# Shaping a nanobody against a phage connector protein

The target is a phage gp6-like head-tail connector protein from Bacillales. Its binding site is mostly helical, with a short loop between helices.

Target sequence: MDLELLKGFLRIDGSEDDEILAALITSAKNKMLRAGVPEPKDEGSKAQYDIAIMMQVKLEYDPLTGIEIDRLNKAITGTILQLREYGGERDSDIQSSKDIP

Starting nanobody: EVQLVESGGGVVQPGGSLRLSCAASGFTVSDYGVYWYRQAAGIERELIASIRVFGLISYVDSVKGRFTISRDNSENTMYLQMNSLRAEDTGLYYCAALDTGGFTDILGLYKLYWGQGTLVTVSS

A model of the two together, with the target as the first chain:
Amino acid sequence: MDLELLKGFLRIDGSEDDEILAALITSAKNKMLRAGVPEPKDEGSKAQYDIAIMMQVKLEYDPLTGIEIDRLNKAITGTILQLREYGGERDSDIQSSKDIP
Amino acid sequence: EVQLVESGGGVVQPGGSLRLSCAASGFTVSDYGVYWYRQAAGIERELIASIRVFGLISYVDSVKGRFTISRDNSENTMYLQMNSLRAEDTGLYYCAALDTGGFTDILGLYKLYWGQGTLVTVSS
């Protein structure tokens, strides 16, 4: 995922938070992997995956209302379930993420 | 389990100050996004202050310069210092914590936990 794409999604114009944003992208990818969703290779799934990453970053970065947090959480969860269905869903991948520190 | 208990609400004159506390149990406040919301009668809860991961702090414009959010990791407590209080600051104040930790359960990601609220009344 491109940092400039994320900054466009968040409507950020400067670069003073670039290190924080990069750390949040890495954290979100690790959480997807622990949820059984590795980064997809096909363009359609990759686009959906990137949206899930951006929603997670938005949830942690932006000062959101409780309603917005609830909506994003539901959207992230739904996207994870869809990616598990299309992206080579393996129960062992979900099981393995429980054991990763 | 995560529990949040607000305290420090009360009746205060315009221009006065109050310090709200939110005692946390079941998690370490430094590991969570922490938030203060307020709710006036007939209005939805409004986010007024937050400390997010990596120490990002934000305030709604109406409280900037008057309110300060903070946390004390040794007491596992977050605070809202409210100065120069106005009548429109009257309402129920809730603390909240956002679980962004390493969940392995897909349905448990990004859960928001709420306190019960503490009442602040600003009246002359």

All structures and binding outcomes here are computed, not measured. Numbering is sequential along each chain rather than following an antibody scheme. Each trial makes substitutions in the current lead, the best nanobody so far, and they carry forward only where stated.

## Trial 1

What do Leu98Phe and Phe103Tyr do together in CDR3? Predicted affinity falls sharply. Leu98 rests against target Leu59, and Phe103 grazes target Arg34. The variant cannot be placed reliably, so crowding by the larger side chains is only a guess.

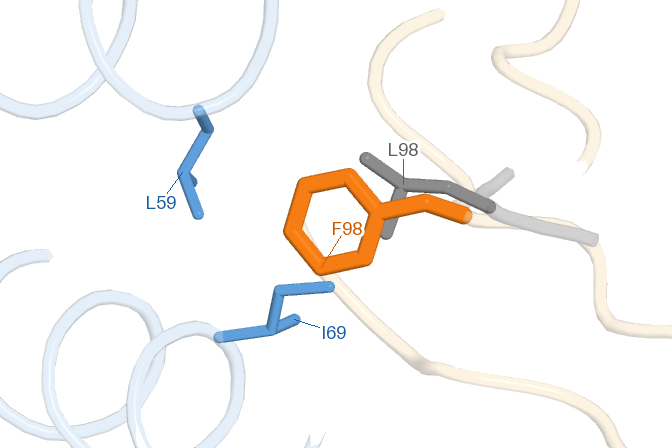
Leu98Phe near target Leu59 and Ile69, with the old side chain gray, the new one orange and target residues blue. Dashes in these pictures mark polar contacts in a single prediction; the text goes by what most predictions agree on, which may be fewer bonds.

## Trial 2

How does the nanobody fare with Ser58Gly in CDR2 and Gly101Lys in CDR3? Predicted binding is essentially unchanged. Ser58's contact with target Pro63 disappears, and Lys101 finds no steady partner. Hydrogen bonds from binder Tyr37 to target Gly66 and binder Tyr110 to target Glu60 also go, at no evident cost.

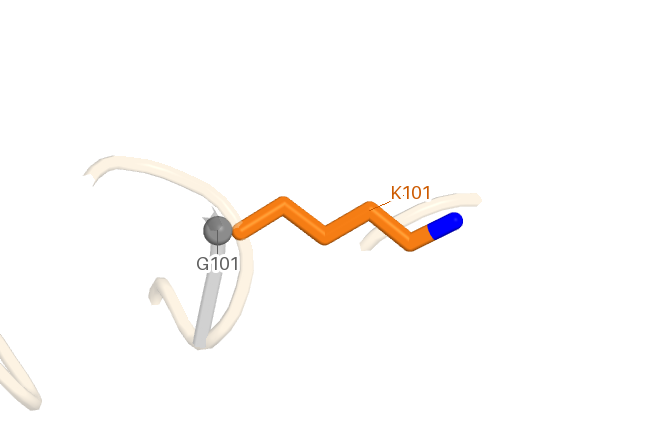
Gly101Lys, with no target residue near enough to show.

## Trial 3

What about smaller CDR3 side chains, Phe103Val and Leu107Ser? The modelled interaction gets much weaker. The original residues only brush target Arg34 and Thr77, and the variant's placement is uncertain, so contacts do not explain the loss.

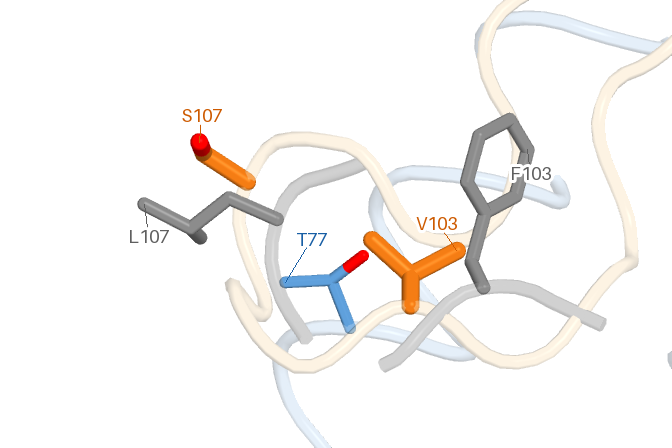
Phe103Val and Leu107Ser, shown with target Thr77.

## Trial 4

What happens with Ile106Trp in CDR3? Predicted affinity rises, and this becomes the current lead. Isoleucine meets only target Ile80, whereas tryptophan also reaches Ala35, Thr77, Leu81 and Arg84. Its broad ring probably covers this largely hydrophobic helical patch more fully. Elsewhere, binder Phe103 gains contact with target Lys31, while binder Tyr110 loses target Asn73.

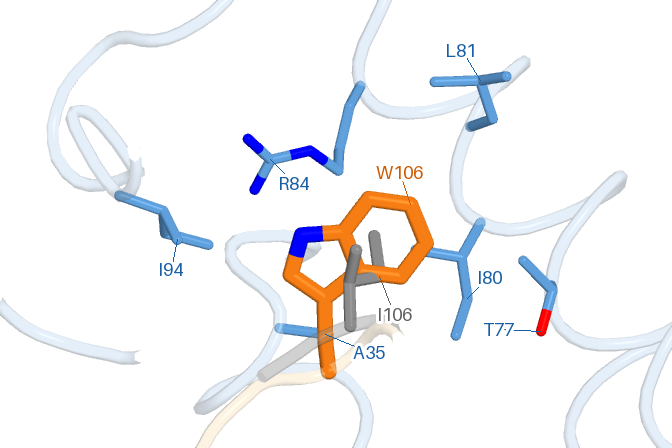
Ile106Trp among target Ala35, Thr77, Ile80, Leu81 and Arg84.

## Trial 5

How does this lead respond to Thr100Ile in CDR3? Predicted binding is greatly reduced. Thr100 lies against target Glu60 and makes a backbone hydrogen bond with target Lys31. Isoleucine removes a hydroxyl beside these charged residues, but no dependable model shows whether that matters.

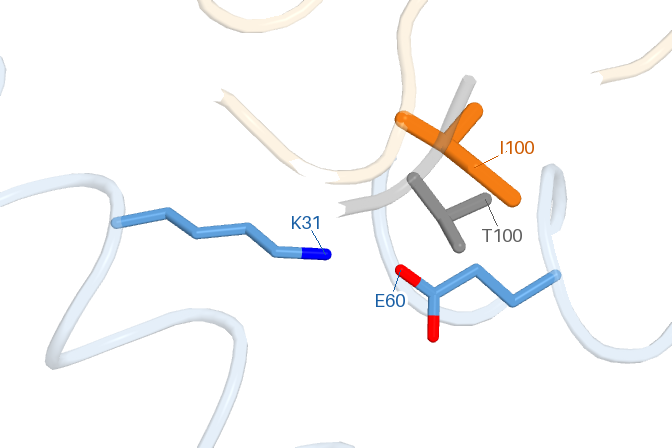
Thr100Ile beside target Lys31 and Glu60.

## Trial 6

And Thr100Arg, paired with Val53Ser in CDR2? The pair is predicted to impair binding. Arg100 keeps threonine's contacts and adds a salt bridge to target Glu60. Ser53 hydrogen-bonds to the same glutamate, which valine only skims. These polar links may not repay the cost of shedding water.

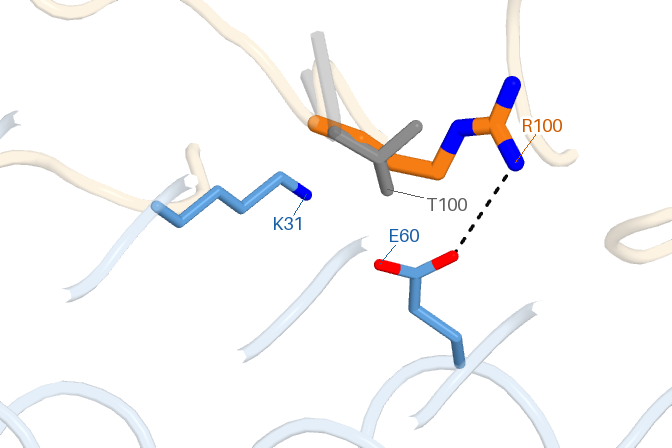
Thr100Arg beside target Lys31 and Glu60.

## Trial 7

Does Thr104Val, swapping a CDR3 hydroxyl for a methyl, matter? It is predicted to be very damaging, and no convincing complex emerges. Thr104 has no lasting target contact to lose, so any role may lie in shaping the loop.

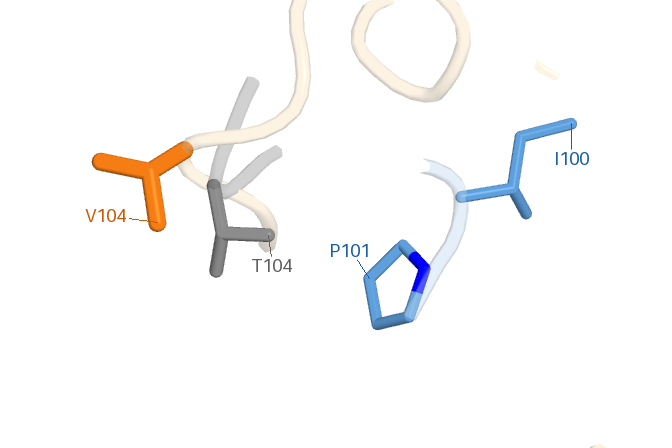
Thr104Val with the target's Ile100 and Pro101.

## Trial 8

What does Phe103Tyr do alone? Predicted affinity falls steeply. In the current lead, Phe103 leans on target Lys31 and Arg34. Tyrosine adds only a hydroxyl, yet the variant has no reliable binding geometry, leaving the cause unclear.

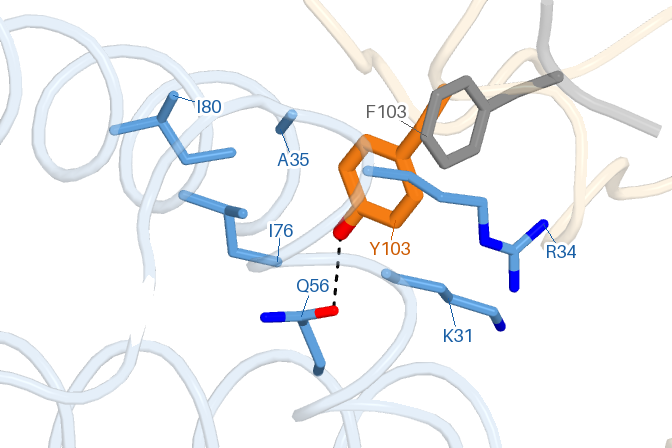
Phe103Tyr with target residues including Lys31, Arg34 and Ala35.

## Trial 9

What comes of adding a CDR1 side chain through Gly33Gln? The modelled interaction gets stronger, and the substitution is kept. Glycine has no steady partner, but glutamine lies against target Glu60 and hydrogen-bonds to its backbone, apparently bridging a gap with its amide. Binder Tyr35 also gains contact with target Ile69.

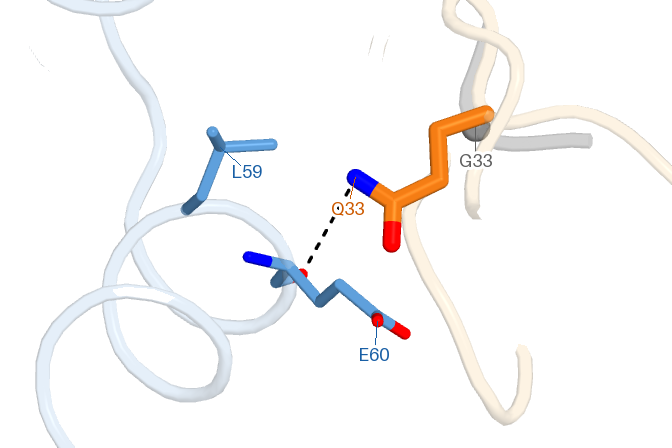
Gly33Gln near target Leu59 and Glu60.

## Trial 10

What if Thr100Ile and Phe103Tyr now come together? Predicted binding is greatly improved, and both join the current lead. Ile100 retains threonine's contacts with target Lys31 and Glu60. Phe103 has no steady partner by this stage, whereas Tyr103 rests against target Arg34 and makes a backbone hydrogen bond with it. Binder Trp106 and Leu109 pick up target Thr77 and Lys31, respectively.

Each substitution alone is predicted to be damaging in the earlier lead. The reversal may reflect their pairing, the presence of Gln33, or both.

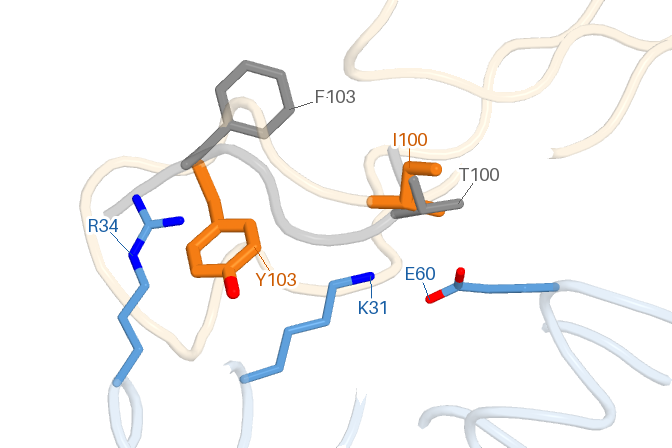
Thr100Ile and Phe103Tyr with target Lys31, Arg34 and Glu60.

## Trial 11

How does Arg52Trp in CDR2 fare? It is predicted to impair binding severely. Arg52 hydrogen-bonds to the backbone of target Tyr61 and runs along Tyr61, Asp62 and Pro63. A rigid ring may be unable to follow that path, though the variant's position is unresolved.

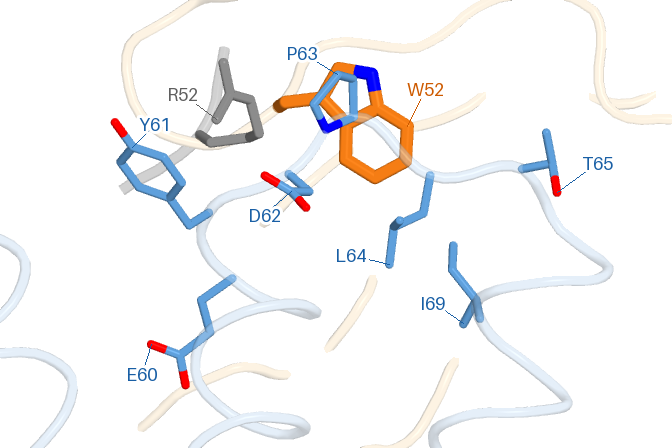
Arg52Trp beside target Glu60 through Thr65 and Ile69.

## Trial 12

What about reversing the charge with Arg52Glu? Predicted binding is drastically reduced, with no trustworthy docking. Glutamate cannot donate arginine's hydrogen bond and may be repelled by target Glu60 and Asp62.

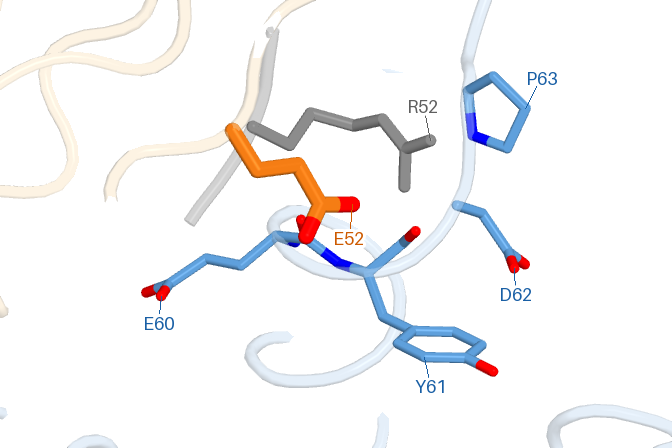
Arg52Glu laid onto the earlier design's pose, beside target Glu60 through Pro63.

## Trial 13

And keeping the charge with Arg52Lys? Predicted affinity again falls sharply, and the complex is poorly defined. Positive charge alone seems insufficient, suggesting that arginine's reach and flat guanidinium group matter around target Tyr61.

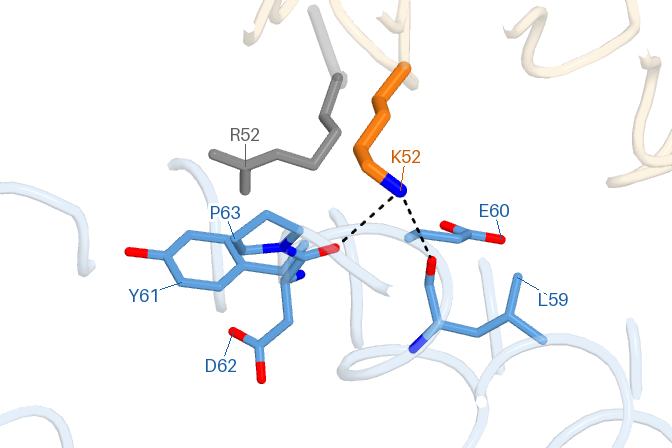
Arg52Lys beside target Leu59 through Pro63.

## Trial 14

What does Phe54Tyr do in CDR2? It is predicted to be tolerated, without displacing the current lead. Either ring covers target Ile20, Ala23 and Leu24, so the hydroxyl appears to add little. Binder Leu98 loses contact with target Leu59.

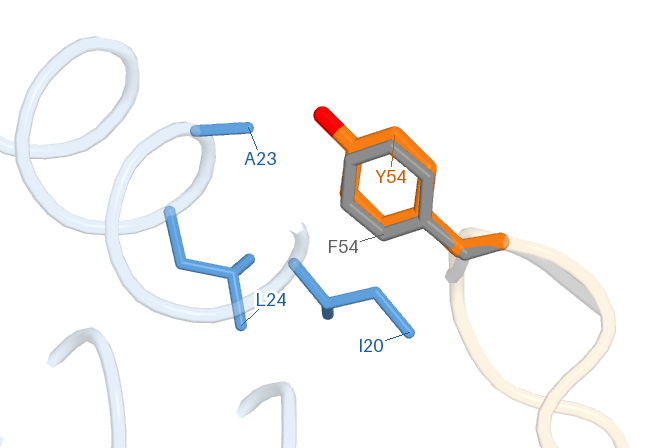
Phe54Tyr against target Ile20, Ala23 and Leu24.

## Trial 15

How does CDR3 take Tyr103Arg? The modelled interaction gets weaker. Tyrosine's contact and backbone hydrogen bond with target Arg34 vanish, and arginine finds no replacement, perhaps because target Lys31 and Arg34 share its charge.

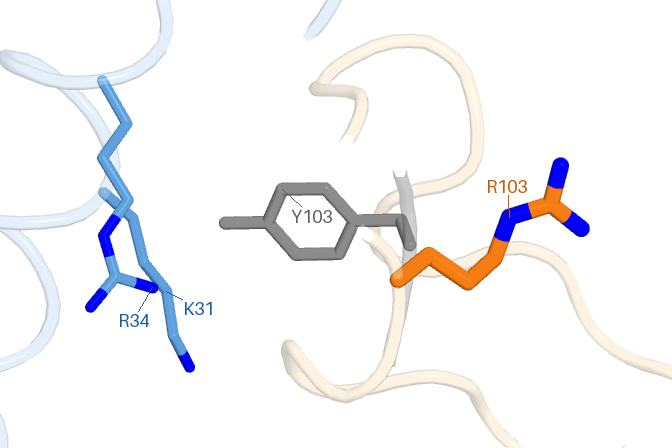
Tyr103Arg near target Lys31 and Arg34.

## Trial 16

What follows from Tyr35Phe in CDR1 with Arg52Ser? Predicted binding is greatly reduced, and no clear arrangement emerges. Tyr35 contacts target Ile69, as phenylalanine plausibly could, while serine lacks arginine's reach toward target Tyr61. The other Arg52 variants cast suspicion on serine, but this trial cannot separate the two.

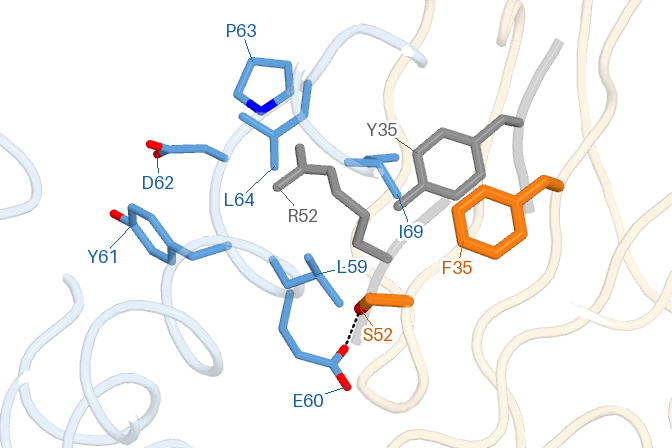
Arg52Ser and Tyr35Phe with target Leu59 through Leu64 and Ile69.

## Trial 17

What is the effect of Gly101Gln in CDR3? Predicted affinity falls. Glutamine turns a glancing contact with target Arg34 into a backbone hydrogen bond, but binder Tyr103 loses its own bond there. Binder Phe54 and Leu98 also lose target Ala23 and Leu59, respectively, so the losses probably outweigh the gain.

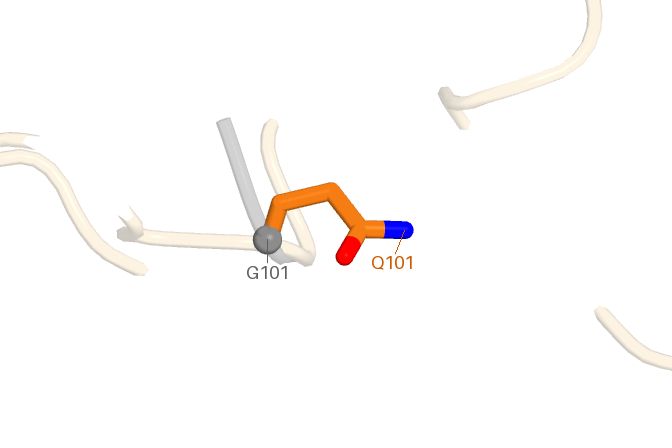
Gly101Gln, with no target residue within drawing range.

## Trial 18

What happens with the smaller side chains of Gln33Asn and Trp106Ile? Predicted binding is reduced. Asn33 keeps the hydrogen bond to target Glu60 but no longer nestles against it. Ile106 retains only target Ala35 and Arg84 from tryptophan's patch. Binder Leu107 gains target Leu81, but binder Tyr103 loses its bond to target Arg34. Either substitution could contribute.

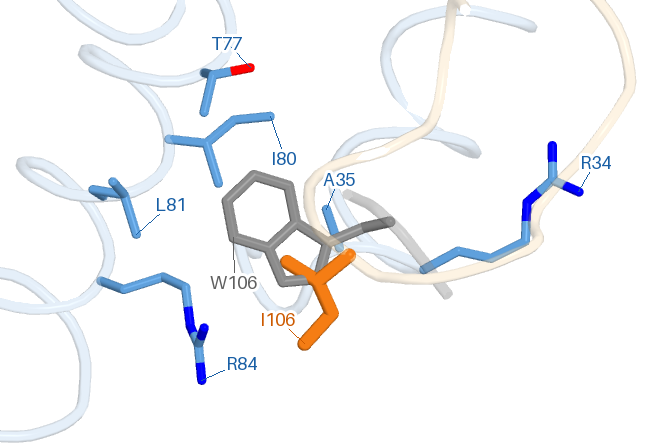
Trp106Ile with target Arg34, Ala35, Thr77, Ile80, Leu81 and Arg84.

## What the target asks of a binder

The best design is the lead from trial 10, carrying Gly33Gln, Thr100Ile, Phe103Tyr and Ile106Trp. Its predicted binding is much improved over the start, and its interface is modelled with confidence.

Final nanobody: EVQLVESGGGVVQPGGSLRLSCAASGFTVSDYQVYWYRQAAGIERELIASIRVFGLISYVDSVKGRFTISRDNSENTMYLQMNSLRAEDTGLYYCAALDIGGYTDWLGLYKLYWGQGTLVTVSS

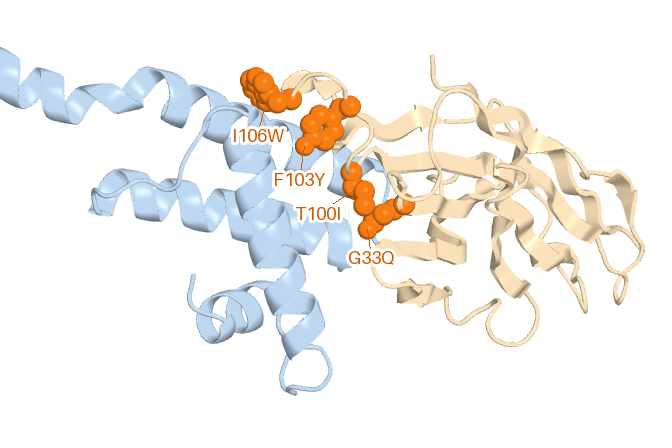
The final complex, with the target pale blue, the binder pale orange and side chains that differ from the start as orange spheres.

The predictions favor a broad aromatic at binder position 106 over the patch around target Ile80, glutamine at 33 reaching the backbone of target Glu60, and specifically arginine at 52 along target Tyr61 to Pro63. Binder Ile100 and Tyr103 are favored together, with Gln33 present, beside target Lys31 and Arg34. Either phenylalanine or tyrosine at binder position 54 suits the hydrophobic patch around target Ala23. Binder Tyr110 hydrogen-bonds to target Gln56 and Glu60, though no trial tests its replacement.

In the binder, the predictions argue against replacing Arg52, and against arginine at 103, glutamine at 101 or valine at 104. They also favor judging each substitution in context: an extra hydrogen bond need not raise predicted affinity, and a residue's effect can reverse when others change.